Biochemist: A histidine sits on a strand beside a helix in our target, a STAS/SEC14 domain-containing protein from Gammaproteobacteria. A nanobody is modelled against that patch.

The target is: MQKRQTKAYQIQQIDQVLWVQVFGVSTLLGTEEYVRDFRTLVAPATAKPWAVVLDIRQWQPSPAQALELLKQNSVWAIANNLHHVELLLPTDELLTWQYLKATEVQKPAYLTRHIAEDEASARQFLQAAGYLKGAD

The starting nanobody is: EVQLVESGGGVVQPGGSLRLSCVASRIDLSDVSVAWYRQTPGNQRDWLATILPPGRTYYADSVKGRFTVSRDNAKNTVYLQMNSLRPEDTALYYCRDSDYLYWGQGTLVTVSS

In silico complex, binder last:
């Protein structure tokens, strides 16, 4: 089990799930560090299908170059066996639209995405689909 | 642009059955996963069931064994068959595909004696 925590994000790998929580203002440099940590932490899981829980409820506006890095990280994750996304979205509709548009990529038929209202809801699918070992 | 329309809701007694439909325009549901959710007043939407393009299905524990999700590609429709309905299944039911992030109007299911 590996975990990284900064002022801007927290990433933890458990079973076949990468738990990602983003806080604060995103800069290009901070996004480069985020992508590096993201890929480092998930690397042991990429030989098999894995899922990400992406909690962007506290995500802040990002410059265009940082958004492009996030898009490229989505391409990388899909190329490296990402099969499912549980997405926790901010209440701000403009931020939600900015994120979703910036990270829109061509998806294979096996990739699924749910909008989760909270972490408990996200865990239900992840357990049912076998990304997480049994409940608590 | 993309629109999923839920239908088939209604009033049913406990122990009864209903079949909900999720019909798409402008996209081919055979290429995406489709999920069903429900919402009661004052609460968040709960995930119920998901069907993947090849047809594999997953269910939340609260509905497993009672609800069945299925797909009819010729009609571009996903169904939720709900059996052994209980009063706590009373809710507004929604469907979404994996690529569409907005909610439709939903279809109301009321389970009461």

How do they meet?

Structural biologist: The histidine is H114, numbering sequentially along each chain rather than by an antibody scheme. The binder's T50 hydrogen-bonds to it, W47 and Y58 lie against the helix, and CDR3 reaches the strand's I115. Every structure and binding change here is computed, not measured.

Biochemist: The first design combines Y58F in CDR2 with S98D in CDR3. What do the old residues touch?

Structural biologist: Y58 rests on the target's F125, A128 and A129, while S98 grazes R113. Predicted binding is much weaker, and no reliable pose emerges. Either the missing hydroxyl or the added charge could be responsible.

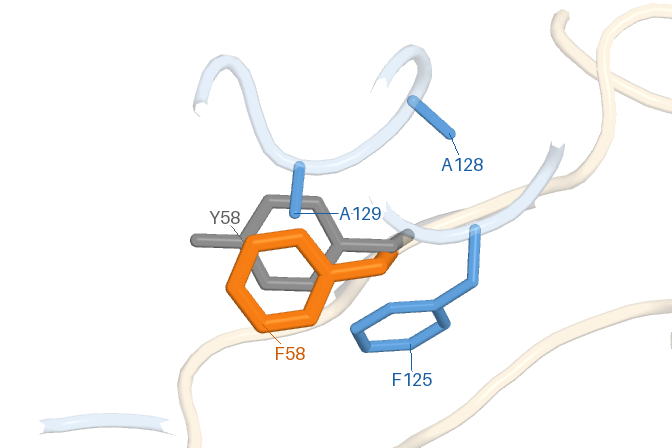
Y58F near the target's F125, A128 and A129, with the old side chain gray, the new one orange and target residues blue. Throughout, dashed lines are the polar contacts of just the one model drawn; the text counts only contacts that most of the models share.

Biochemist: What about L101E in CDR3?

Structural biologist: The binder's L101 nestles against the target's L100 and I115. The substitution brings a large predicted loss. The model cannot place this design confidently, but a carboxylate probably suits those hydrophobic neighbours poorly.

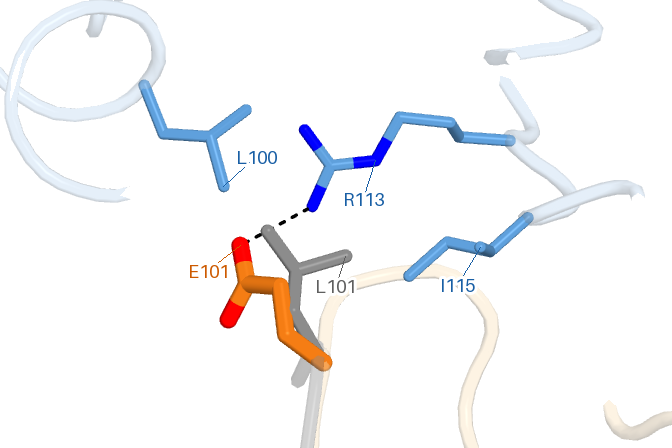
L101E with the target's L100, R113 and I115.

Biochemist: And S33D in CDR1 with R96Y in CDR3?

Structural biologist: S33 contacts the target's T112, and R96 lies against I115. Predicted binding is again far weaker. With no trustworthy pose, I cannot separate adding an acid from removing a base.

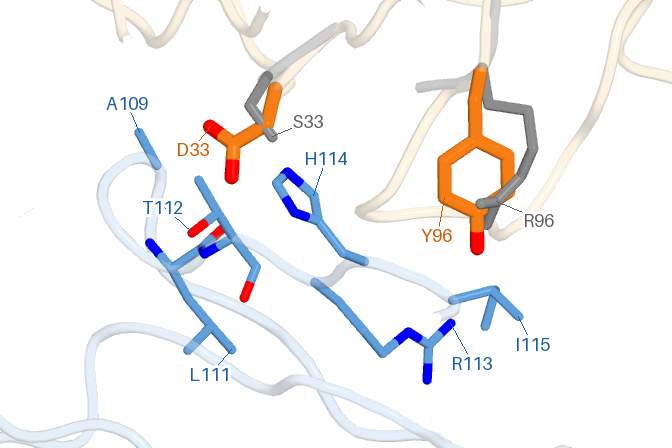
S33D and R96Y laid onto the earlier pose, near the target's T112, H114 and I115.

Biochemist: What does S98N do alone?

Structural biologist: It replaces the serine that skims the target's R113, and predicted binding is stronger. N98 hydrogen-bonds to the backbone of L111, touches T112 and makes a backbone hydrogen bond with R113. A neutral amide can both donate and accept hydrogen bonds, which likely suits exposed strand backbone. This becomes the parent sequence.

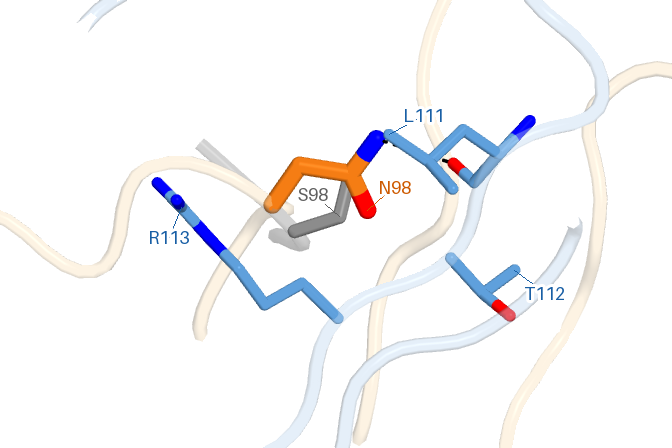
S98N beside the target's L111, T112 and R113.

Biochemist: On that parent, what happens with L52T in CDR2 plus R96W?

Structural biologist: L52 leans on the target's T112, and R96 on I115. The pair gives a predicted loss. W96 lies against H114 and I115, but T52 hardly reaches T112. Shortening one side chain or uncharging the other may cost more than the ring adds.

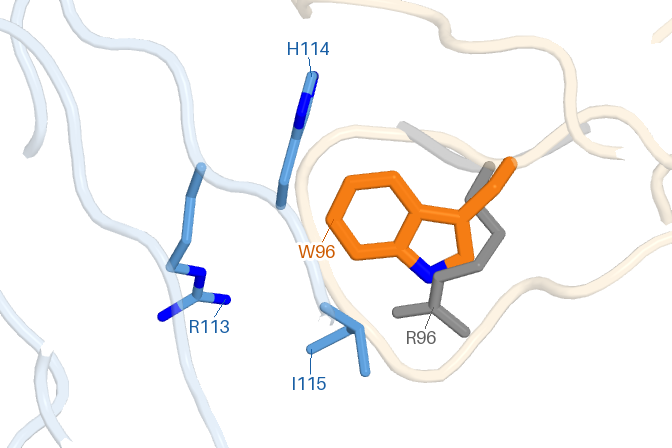
R96W with the target's R113, H114 and I115.

Biochemist: Next is P53M with Y58F, both in CDR2.

Structural biologist: P53 touches the target's A109, and Y58 covers F125 and A129. The predicted loss is large, with no dependable pose. Y58F is common to two such designs, but never appears alone, and removing proline could also loosen the loop.

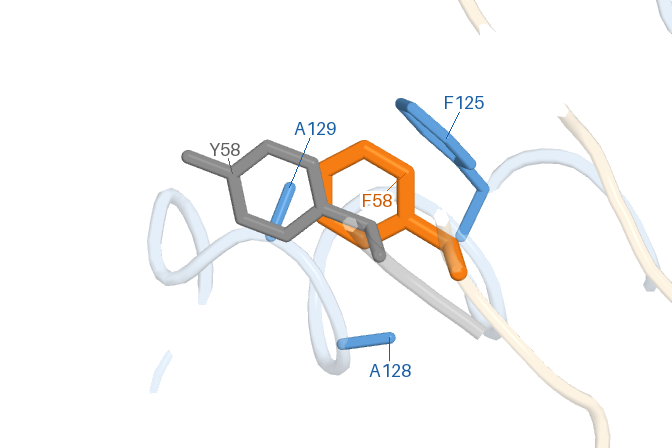
Y58F against the target's F125, A128 and A129.

Biochemist: How about L52E with Y100D in CDR3?

Structural biologist: L52 sits against the target's T112, while the binder's Y100 has no lasting contact. Predicted binding comes out stronger. The pose shifts, E52 and S33 both hydrogen-bond to H114, and the framework's Y37 and R45 settle against E117. D100 only brushes I115. A polar partner for the histidine is a plausible reason, though neither substitution is isolated. Both enter the parent sequence.

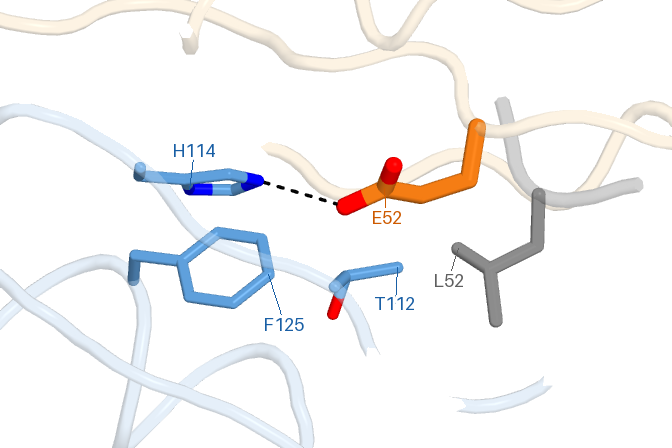
L52E near the target's T112, H114 and F125.

Biochemist: Then Y58L by itself?

Structural biologist: Y58 spans the target's F125, A128 and A129, and predicted binding is far weaker without it. Leucine keeps F125 and A129 but misses A128, and S33 loses its bond to H114. Hydrophobicity alone seems insufficient. Given the phenylalanine designs, both ring and hydroxyl may matter.

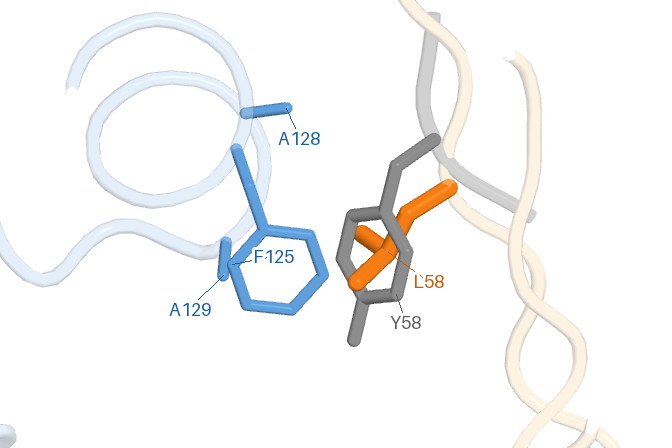
Y58L with the target's F125, A128 and A129.

Biochemist: What of N98Y with D99K in CDR3?

Structural biologist: In this parent, N98 hydrogen-bonds to the target's H114 and pairs backbone to backbone with I115, while D99 forms a salt bridge with R113. A large predicted loss follows, and the placement is uncertain. Lysine might repel R113, and tyrosine might crowd the strand.

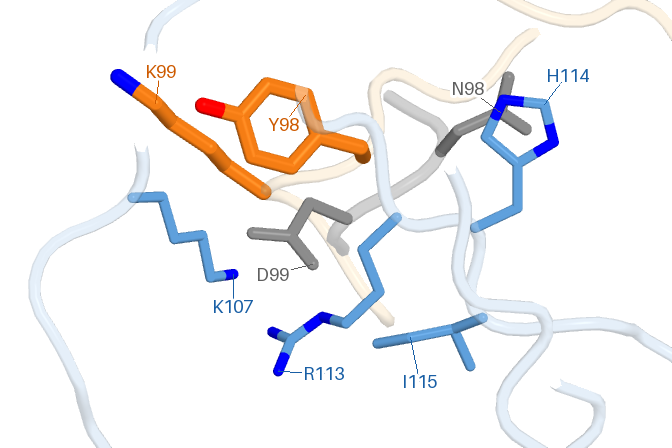
N98Y and D99K laid onto the earlier pose, near the target's K107, R113, H114 and I115.

Biochemist: And D100F with Y102A, further along CDR3?

Structural biologist: The binder's D100 grazes the target's I115, and Y102 has no stable partner. Predicted binding becomes much weaker. The new residues add no contact, but the pose moves and the S33 bond to H114 disappears. Local contacts do not explain this, so the effect may run through loop shape.

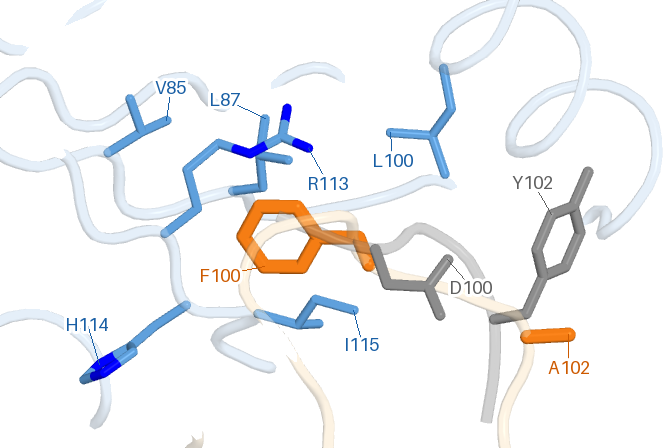
D100F and Y102A, with the old binder laid onto the new pose, near the target's L100, R113 and I115.

Biochemist: What if D99Y is the only substitution?

Structural biologist: It removes the acid paired with the target's R113, and the result is a large predicted loss. Y99 scarcely meets K107 and R113, and the salt bridge is gone. Together with the lysine design, this suggests that these basic neighbours favor a negative charge.

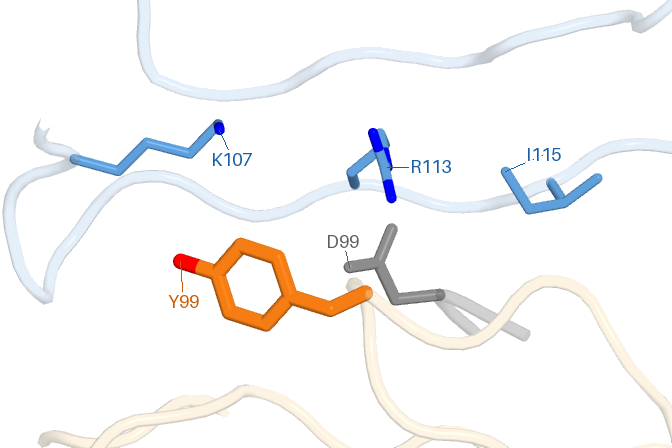
D99Y near the target's K107, R113 and I115.

Biochemist: Now N98R with L101A?

Structural biologist: N98 bonds with the target's H114 and I115, and L101 contacts T96 and I115. Predicted binding is far weaker, with no convincing pose. A long cation near R113 could be unfavorable, as could trimming the leucine, and this design cannot distinguish them.

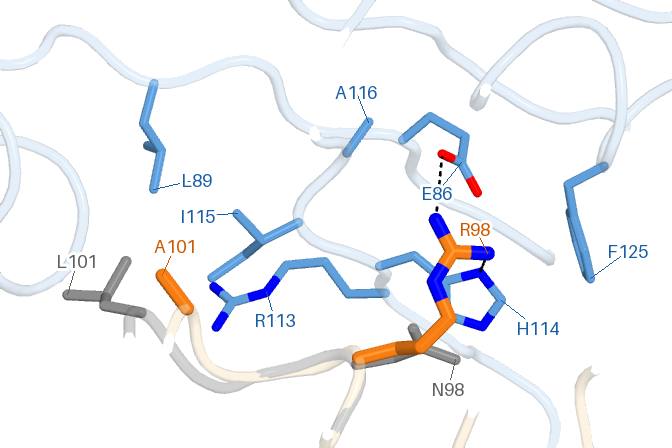
N98R and L101A, with target residues including R113, H114 and I115.

Biochemist: And L101A with Y102R?

Structural biologist: L101 again starts against the target's T96 and I115, and Y102 makes no persistent contact. This pair yields a predicted gain. A101 still touches I115, while R102 finds no steady partner. Elsewhere, R96 replaces R45 in a salt bridge with E117, and Y37 reaches S121, although N98 loses its hydrogen bond to H114. The loop may settle differently, but neither substitution can take sole credit. Since alanine is tolerated here, N98R is the likelier cause of the previous loss. Both substitutions join the parent sequence.

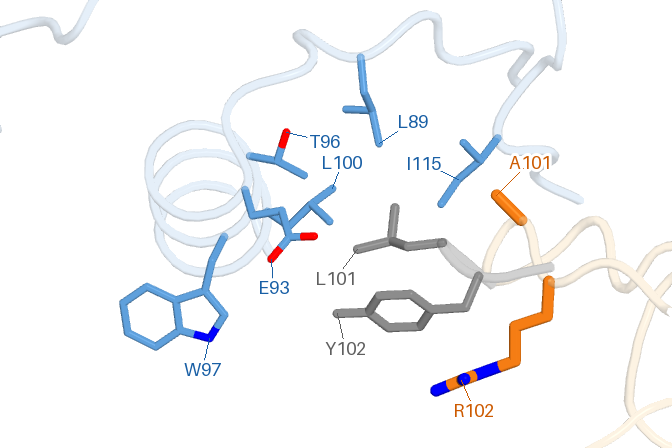
L101A and Y102R, with target residues including T96, L100 and I115.

Biochemist: What comes of S33Y with E52D?

Structural biologist: S33 and E52 both hydrogen-bond to the target's H114, and E52 also touches T112. The pair causes a large predicted loss. Y33 hydrogen-bonds to T112 and lies against H114 and F125, while D52 holds no steady contact. Both bonds to the histidine vanish, and the added ring apparently cannot compensate. Aspartate may simply be too short.

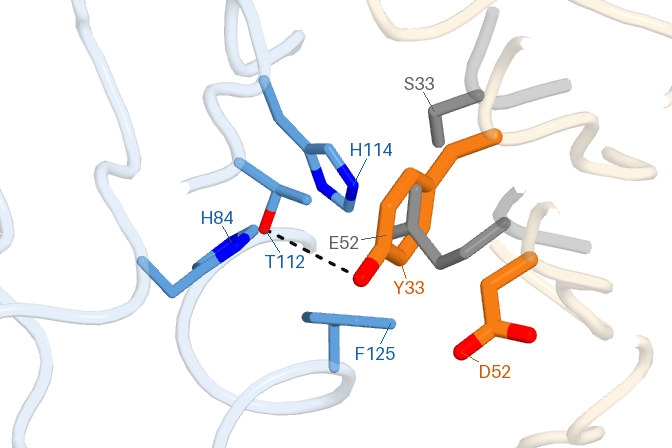
S33Y and E52D near the target's H84, T112, H114 and F125.

Biochemist: And T57I in CDR2?

Structural biologist: T57 has no regular contact with the target, and predicted binding is essentially unchanged. I57 makes none either, which probably explains the indifference, though E52 now also leans on H114. The parent sequence stays.

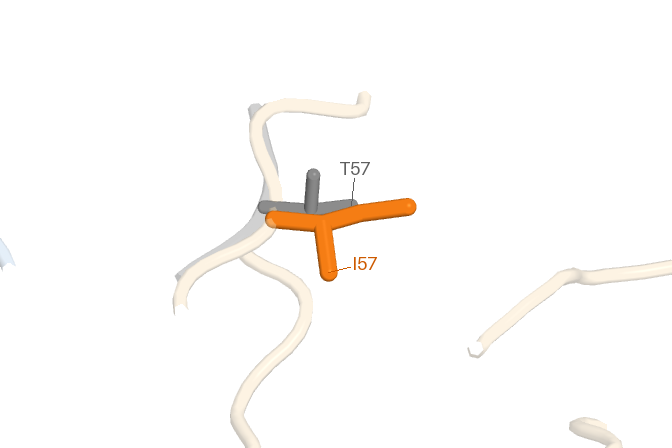
T57I, with no target residue close enough to be drawn.

Biochemist: Which design comes out best overall?

Structural biologist: The one carrying L52E, S98N, Y100D, L101A and Y102R. Its predicted binding is much stronger than the starting nanobody's, and its interface is modelled with confidence.

Its sequence is: EVQLVESGGGVVQPGGSLRLSCVASRIDLSDVSVAWYRQTPGNQRDWLATIEPPGRTYYADSVKGRFTVSRDNAKNTVYLQMNSLRPEDTALYYCRDNDDARWGQGTLVTVSS

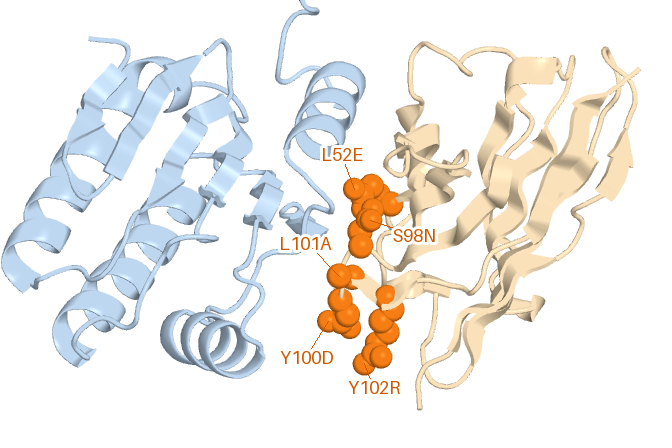
The whole final complex, with the target pale blue, the binder pale orange and side chains that differ from the start as orange spheres.

Biochemist: So what does this target want from a binder?

Structural biologist: The predictions favor polar partners along the strand and aromatic cover on the helix. The target's H114 takes hydrogen bonds from a small S33 and a longer E52. The binder's N98 pairs with the backbone of I115, and D99 keeps an acid near R113, although their final link is a backbone hydrogen bond. R96 supplies a positive charge for E117, and a nonpolar residue at binder position 101, even alanine, suits I115. On the helix, W47 and Y58 cover F125 and A128, with Y37 beside S121.

The predictions argue against leucine at binder position 58, tyrosine at 99 and glutamate at 101. Less certainly, because those substitutions come in pairs, they disfavor phenylalanine at 58, bulky or charged residues at 98, shorter side chains at 52, and replacing S33 or R96.